Mutating a minibinder against a Vibrio DUF2057 domain-containing protein

The target is a DUF2057 domain-containing protein from Vibrio, or possibly one domain of it.

Target sequence: MLLWKKVLGSVSLMSLSMFGFSVQSHAATISSQSDVEILALDGVKVSKANFTNPDMLEVQAGRHQVVFRYYGDVRKGQRDVIYSTAPDVFTIDLKQDDSIKILAPRLNSYTQAEGYFRRGADWKVQDQHGDVKSVDYEALTGNGIMPFNDIERAVARHNAEQGNEFASAQQAAVTTPNIAAQKITPPKGDDTLIQTIQLLYNNASPAQKQKIKAWVAEQ

Starting binder sequence: NKIIDEIVDVLKEYIPDEYKQYFESLVEFVKEKGLTAEQFFELLEILFKQIDDNKTEIRDAVDYFIKKLEDSDDDEEKIILKELKKIRKVLKN

In silico complex, binder last:
């Protein structure tokens, strides 16, 4: 009978619950303070083209490789200048719902920054509970001459030289890029100049629009 | 201008493919119309604000030239330095 068919209805309800579990494969997150940049995750360049949120990377539970650097303003005499470091690399094992943030050292002057990084940085991460731990890290090897660095190639070279598990990994948990693929169509043929002016004008501020009109009109 | 040509030569290596022809057309337009360095970098700022890929690479190249020009006594190079700092700002994020 009818009782057997009602039991089958209950099984269907459990099937709907299973869909909820697949959504809960939500990951850990990796972020940094503003004076630290994450350059690559698991061999993939951190950018809006590759990650939904480059400022808070969503990853699956497991082992991840993070390539990062210091990049911040410091005081040098009477002016502010950018201080940046060569990239460093660490690996971390994350559990589901872990949230880590790479902390920046508190550096206010160029001289302080030089001294700190010369002695070897003490890189730290803070977890979701506020607990702070130092990380073991290494310099990214195979880095080219700045500013012409290709970070994905440098990381691939580094991993190959180390013989580590990331040498062939494409990703550990990259989410689908959230950026609508780009709306920019390359200009075509004889319309290249007009399309360039249209792109610039359409994206200019009101003051810039008036300047562009004046420069074009002087023909 | 020698320094502008150097900046252009470095930056073009990092322009994503979908923007390369826009960048080249902009450079050609500026040269043909004889626009000033300030006008060129103002247009370049608008273009670079639209770029999502290679932002870090472009910004690092911009930082290289900011550092190269930081102590210059040349009036035009001071203008270029000022404009490069504006461009760096739109490449943050």
């Amino acid at each position: 009978m009818l009782l057997w068919k009602k039991v089958l209805g209950s099984v269907s309800l459990m099937s709907l619950s299973m869909f909820g579990f697949s959504v809960q494969s939500h990951a850990a997150t990796i972020s940094s303070q503003s004076d630290v940049e994450i350059l690559a995750l698991d061999g993939v360049k951190v950018s809006k083209a590759n990650f939904t949120n480059p400022d808070m990377l969503e990853v699956q539970a497991g082992r991840h490789q993070v390539v990062f650097r210091y990049y911040g303003d410091v005081r040098k005499g009477q002016r502010d200048v950018i201080y940046s470091t060569a990239p460093d690399v660490f690996t971390i094992d994350l559990k589901q719902d872990d949230s880590i943030k790479i902390l920046a050292p508190r550096l206010n002057s160029y001289t302080q920054a030089e001294g700190y990084f010369r002695r070897g940085a003490d890189w730290k991460v803070q977890d979701q509970h506020g607990d702070v731990k130092s990380v073991d890290y290494e310099a990214l090897t195979g880095n080219g001459i700045m500013p012409f660095n290709d970070i994905e190639r440098a990381v691939a070279r580094h991993n190959a030289e180390q013989g580590n598990e990331f040498a062939s990994a494409q990703q550990a948990a990259v989410t689908t890029p959230n950026i609508a693929a780009q709306k920019i169509t390359p200009p075509k043929g004889d319309d290249t100049l007009i399309q360039t002016i249209q792109l610039l004008y359409n994206n200019a501020s009101p003051a810039q629009k008036q300047k562009i009109k004046a420069w074009v009109a002087e023909q | 201008n020698k320094i502008i040509d150097e900046i252009v030569d470095v930056l073009k290596e990092y322009i994503p493919d979908e923007y390369k022809q826009y960048f080249e057309s902009l450079v050609e337009f500026v040269k043909e119309k004889g626009l000033t360095a300030e006008q060129f970098f103002e247009l370049l700022e608008i273009l670079f604000k639209q770029i999502d890929d290679n932002k870090t690479e472009i910004r690092d190249a911009v930082d290289y030239f900011i550092k190269k020009l930081e102590d210059s006594d040349d009036d035009e190079e001071k203008i270029i330095l000022k404009e490069l700092k504006k461009i760096r700002k739109v490449l943050k994020n």

Every structure and binding outcome here is a computed prediction, and none comes from measurement.

1. Q: What does S25A, in the binder's helix 2, do to the starting design? A: The modelled interface deteriorates. S25 rests against target T196 and hydrogen-bonds to it, while the alanine variant has no reliable placement on the target. Loss of the hydroxyl may matter in this particular sequence background.

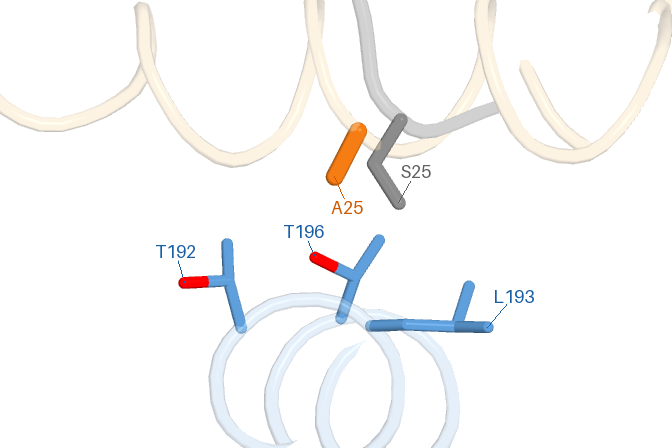
S25A near target T192, L193 and T196, with the old side chain gray, the new one orange and target residues blue. Dashes in these pictures mark polar contacts in a single prediction; the text counts only contacts that most of the models share.

2. Q: How does the starting design respond to R88W in helix 5? A: Predicted affinity falls. R88 lies against target I82, and with tryptophan the binding arrangement becomes uncertain. A rigid, bulky ring may fit poorly where a flexible, charged chain sits.

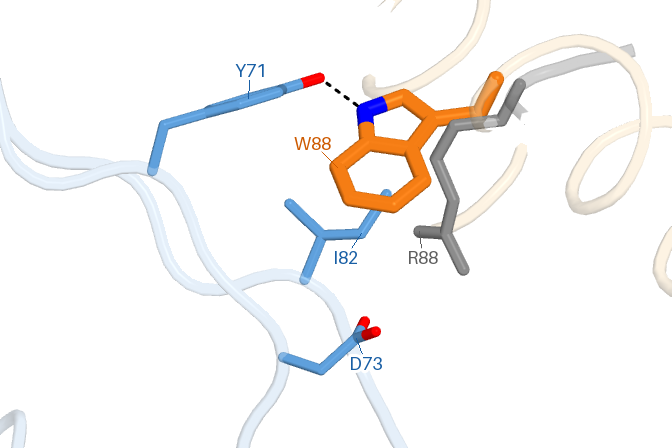
R88W beside target Y71, D73 and I82.

3. Q: What follows from Y22H in helix 2 together with L47V in helix 3? A: The pair is predicted to be deleterious. Binder Y22 nestles among target I184, P186, P187, Q195, T196 and L199 and hydrogen-bonds to the T185 backbone, whereas L47 only grazes target L199 and L200. The variant does not dock convincingly. Smaller, more polar histidine may fill the tyrosine's site poorly, though L47V could also contribute.

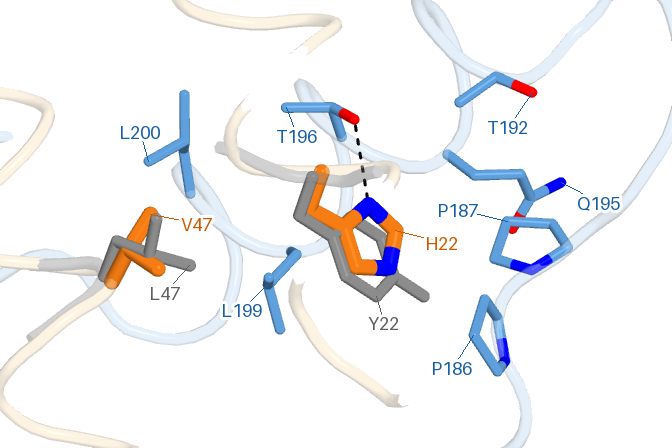
Y22H and L47V with target P186, P187, T196, L199 and L200.

4. Q: How does the binder fare with Y14K in helix 1 and Y22E in helix 2? A: Predicted affinity falls sharply. Y14 lightly touches target P147 and N149, and Y22 occupies its largely nonpolar site; after mutation, no dependable complex emerges. Burying glutamate's charge among prolines and aliphatic side chains is probably costly, but the mutations are not separated.

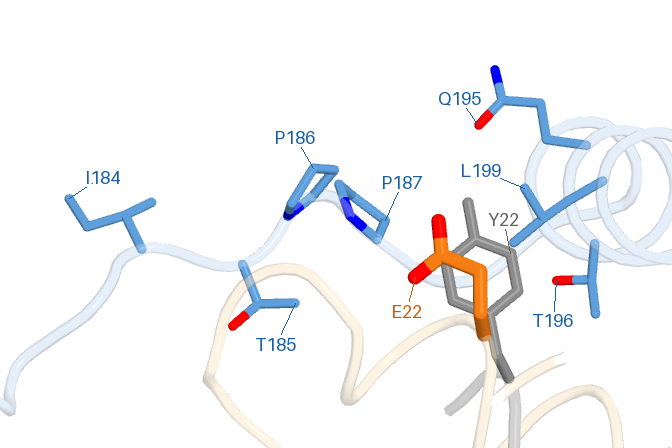
Y22E among target I184, T185, P186, P187 and L199.

5. Q: What is the effect of F29P in helix 2 plus Q39F in helix 3? A: The modelled interface deteriorates. Originally F29 meets target L193 and Q39 lies against target W215, but the variant's contacts cannot be assigned. Proline lacks the backbone amide hydrogen that a helix uses, so distortion of helix 2 is one possible cause.

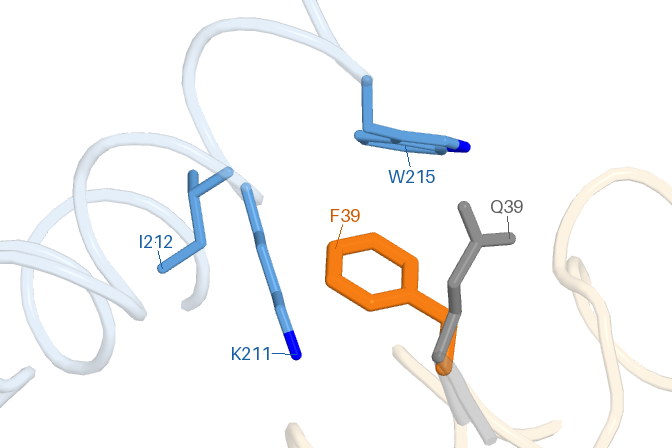
Q39F near target K211, I212 and W215.

6. Q: What happens with V10M in helix 1 and D63W in helix 4? A: Together they are predicted to be deleterious. Binder V10 has no consistent target partner, while D63 touches and hydrogen-bonds to target Y71. The variant's position on the target is unresolved. Tryptophan may disrupt that polar pairing, or methionine may disturb the binder's own packing.

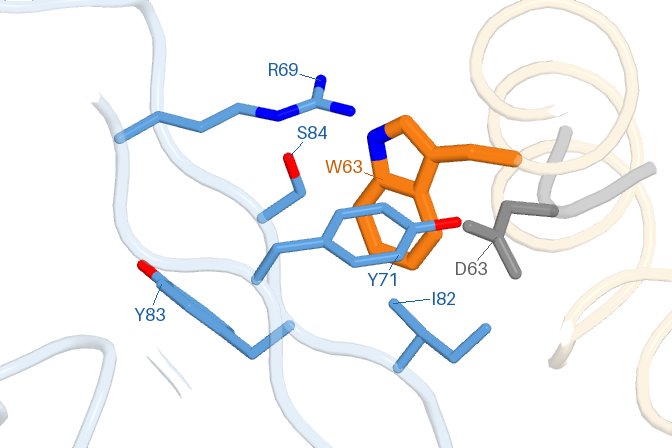
D63W beside target R69, Y71 and I82.

7. Q: How does E57H, in helix 4, affect the design? A: Predicted affinity falls. E57 forms a salt bridge with target K45, and the histidine variant finds no clear binding mode. Histidine is mostly uncharged at neutral pH, so it is probably a poor partner for the lysine.

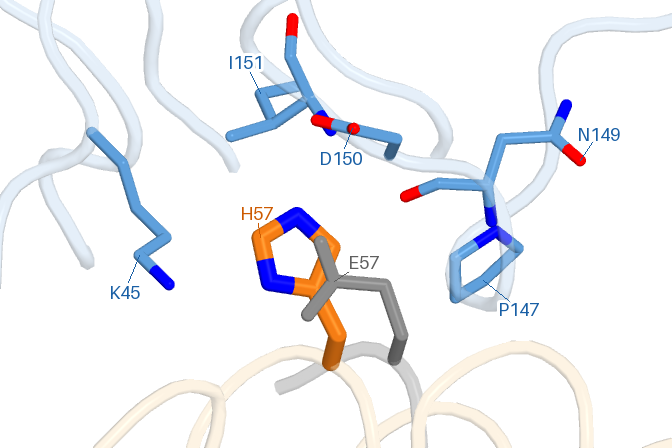
E57H near target K45, P147 and N149.

8. Q: What comes of combining Y22F in helix 2 with I46V in helix 3? A: The modelled interface deteriorates greatly. Phenylalanine keeps Y22's ring but cannot hydrogen-bond to the target's T185 backbone. Valine shortens I46, which fits against target L200, N203, A204 and Q208. No trustworthy bound structure results, and either small deletion, or both, could be responsible.

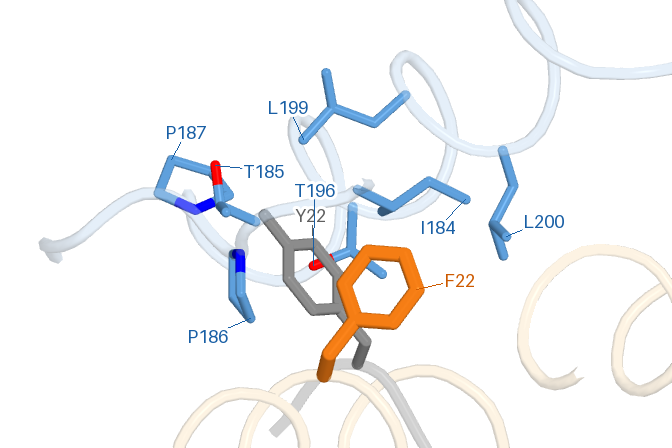
Y22F among target I184, T185, P186, P187 and L199.

9. Q: What does R59A in helix 4 do? A: It is predicted to be deleterious, so the starting design remains the best design so far. R59 makes a salt bridge with target E37 and leans on target Y71, although it also approaches the target's positive R69. The alanine variant cannot be placed with confidence, suggesting that arginine's favorable contacts outweigh that repulsion.

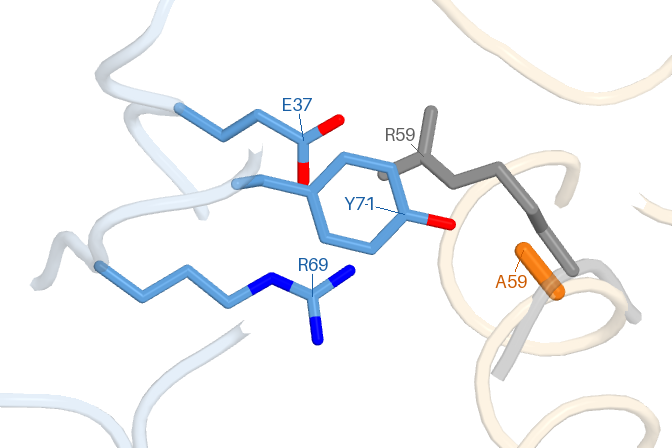
R59A with target E37, R69 and Y71.

10. Q: How does the design respond to I87L in helix 5? A: Predicted affinity rises sharply, and I87L is carried forward. Neither isoleucine nor leucine here makes lasting contact with the target. Elsewhere, binder L26 gains contact with target L200, F29 with target I197 and L35 with target W215, while binder L43 loses contact with L200. Leucine may repack the binder so that its nonpolar face fits the target helices better, an indirect effect that the contacts cannot prove.

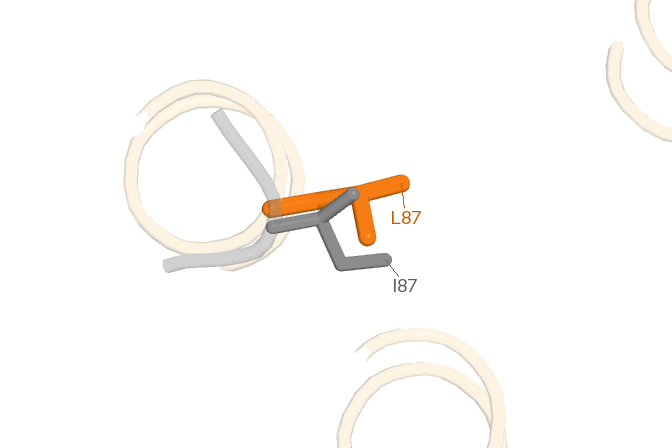
I87L, with no target residue close enough to be drawn.

11. Q: What happens when E18V and K33V, both in helix 2, are added to the I87L design? A: The modelled interface deteriorates markedly. E18 touches target I184, and V18 also reaches T185 and P186. K33 lies against target V216 and hydrogen-bonds to the V216 and E218 backbones, whereas V33 just touches target W215. Binder L43 replaces L26 against target L200, and binder N93 leaves target P54. The lost hydrogen bonds may outweigh the new packing, though neither mutation is tested alone.

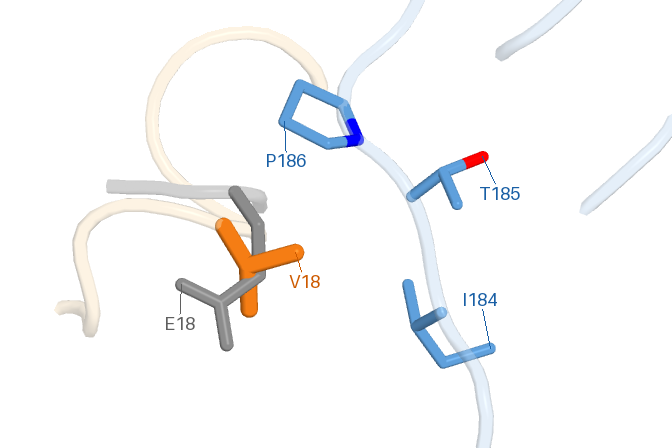
E18V beside target I184, T185 and P186.

12. Q: What is the result of Y19L with Y22I, both in helix 2? A: Predicted affinity falls far below that of the best design so far. Both tyrosines contact target I184, with Y22 extending across to T196 and L199. The aliphatic variant has no well-defined docking, plausibly because it supplies neither the broad rings nor the hydrogen bond to target T185.

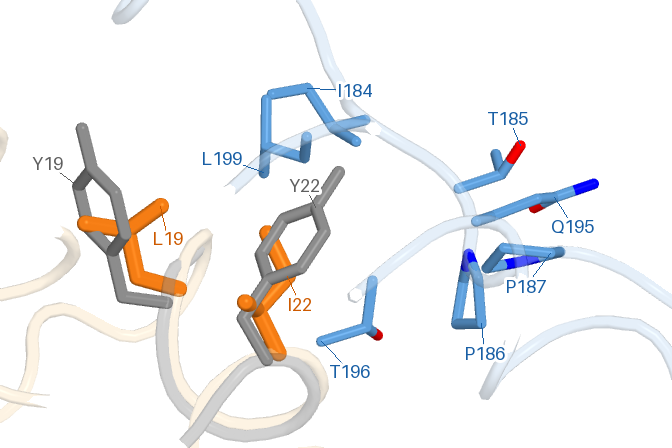
Y22I and Y19L with target I184, T185, P186, P187 and L199.

13. Q: How do L43Y in helix 3 and R88L in helix 5 fare together? A: They are predicted to be strongly deleterious. In the best design so far, L43 sits against target I212 and W215, while R88 touches target I82 and forms a salt bridge with target D73. The variant's complex is too uncertain to interpret. Crowding by tyrosine and loss of arginine's charge are both plausible causes.

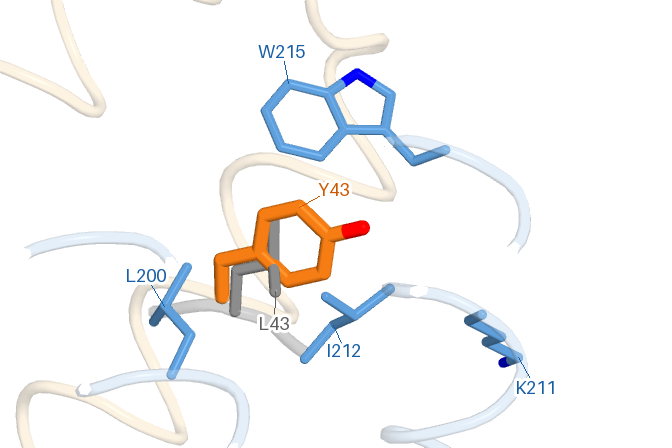
L43Y near target L200, K211, I212 and W215.

14. Q: What does T56V in helix 4 do to the best design so far? A: Predicted affinity falls. Threonine and the similarly shaped valine both just brush target E37, L39 and R69. Binder K92 gains a salt bridge with target D73, but binder D53 and N93 lose their respective contacts with target A49 and P54. Binder K55 also parts from the like-charged target K48. These mixed shifts offer no clear explanation.

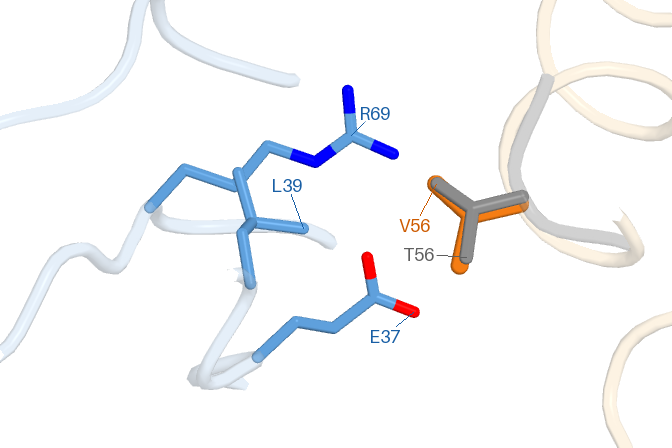
T56V beside target E37, L39 and R69.

15. Q: What follows from E57Q in helix 4? A: The modelled interface deteriorates substantially. The salt bridge to target K45 disappears, and Q57 instead touches target N149 and hydrogen-bonds to its backbone. Binder D53, K55 and N93 again separate from target A49, K48 and P54. Glutamine nearly matches glutamate in shape, so this result and E57H both suggest that the negative charge matters.

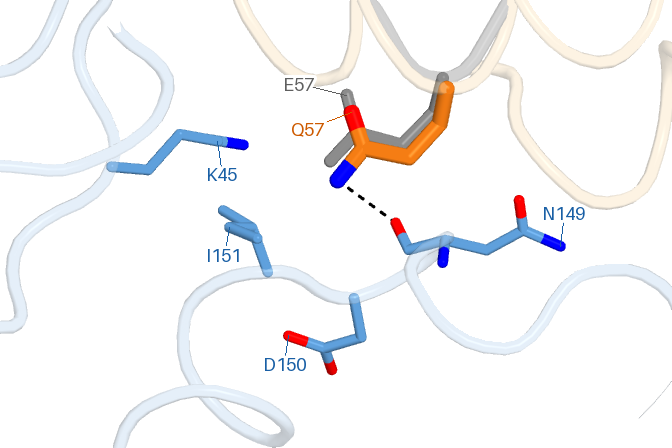
E57Q near target K45, N149, D150 and I151.

16. Q: How does F29A in helix 2 affect the design? A: Predicted affinity falls steeply. In the best design so far, F29 covers a hydrophobic patch formed by target L193, I197 and V216. With alanine, no credible bound arrangement appears, probably because a methyl group cannot span that patch.

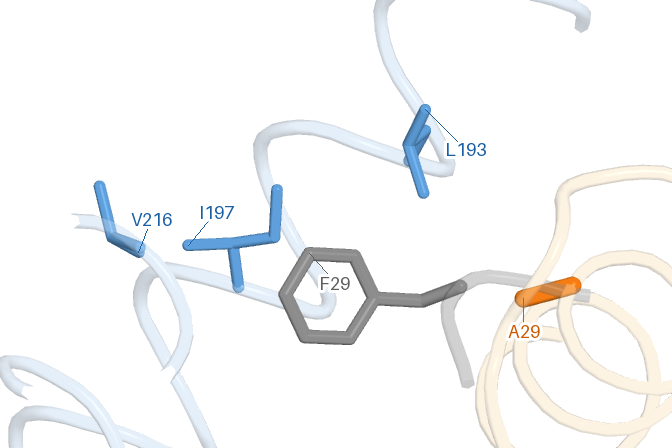
F29A with target L193, I197 and V216.

17. Q: What happens when S25A in helix 2 and T56V in helix 4 are added together to the I87L design? A: The modelled interface improves, and both mutations are carried forward. A25 stays against target T196 without serine's hydrogen bond, and V56 still skims target E37, L39 and R69. Because T56V alone is predicted to be deleterious on this background, S25A appears helpful once L87 and V56 are present. Alanine's preference for helices may contribute, but the contacts do not explain the reversal from variant 1.

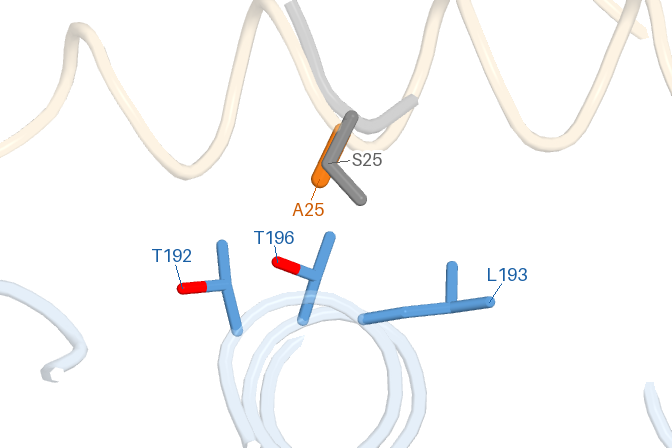
S25A beside target T192, L193 and T196.

18. Q: What do Y19M and Q21E, both in helix 2, do to this new best design so far? A: The combination is predicted to be deleterious. M19 keeps the contact with target I184, and E21 keeps that with target P187. Binder Q50 gains contact with I184, but L26 leaves target L200, and target V216 loses its packing with binder F29 and its backbone hydrogen bond with binder K33. Helix 2 may sit differently, though neither mutation can be singled out.

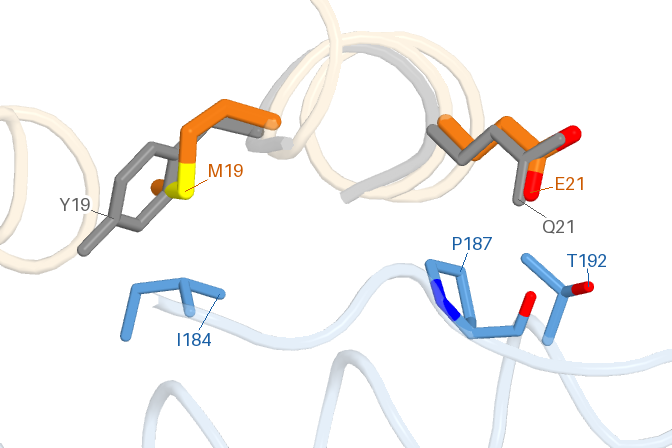
Q21E and Y19M near target I184, P187 and T192.

The best design overall is variant 17, which carries S25A, T56V and I87L and has a predicted affinity far above that of the start.

Final binder sequence: NKIIDEIVDVLKEYIPDEYKQYFEALVEFVKEKGLTAEQFFELLEILFKQIDDNKVEIRDAVDYFIKKLEDSDDDEEKIILKELKKLRKVLKN

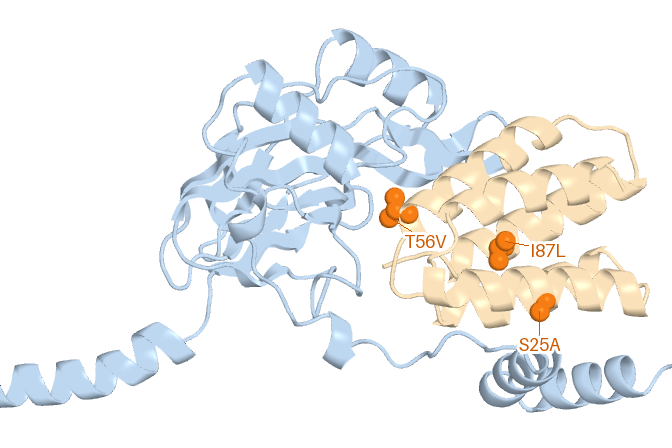
The final complex, with the target pale blue, the binder pale orange and the side chains changed by S25A, T56V and I87L as orange spheres.

The predictions favor a binder that covers the target's nonpolar C-terminal surface with helices 2 and 3. They prefer tyrosine at binder position 22, against the target's I184 to P187 loop and hydrogen-bonded to its backbone, although every replacement there comes with a second mutation. Position 29 suits a large hydrophobic ring reaching target L193, I197 and V216. Aliphatic binder residues L26, L35, L43 and I46 cover the surface around target L200, I212 and W215, while binder K33 bonds to nearby target backbone.

Along the target's strands, the predictions favor complementary charges. The clearest cases are an acid at binder position 57 for target K45 and arginine at 59 for target E37 and Y71. The final model also pairs binder D60 with target R69, D63 with target Y71 and R88 with target I82.

The predictions disfavor neutralizing binder E57 or R59, shrinking the aromatic anchors and placing tryptophan at 88. Paired mutations also caution against proline in helix 2 and bulky rings at 43 or 63. Leucine is favored at 87 despite having no steady target contact, and A25 and V56 are favored together alongside it, so a mutation's predicted effect in one background may not hold in another.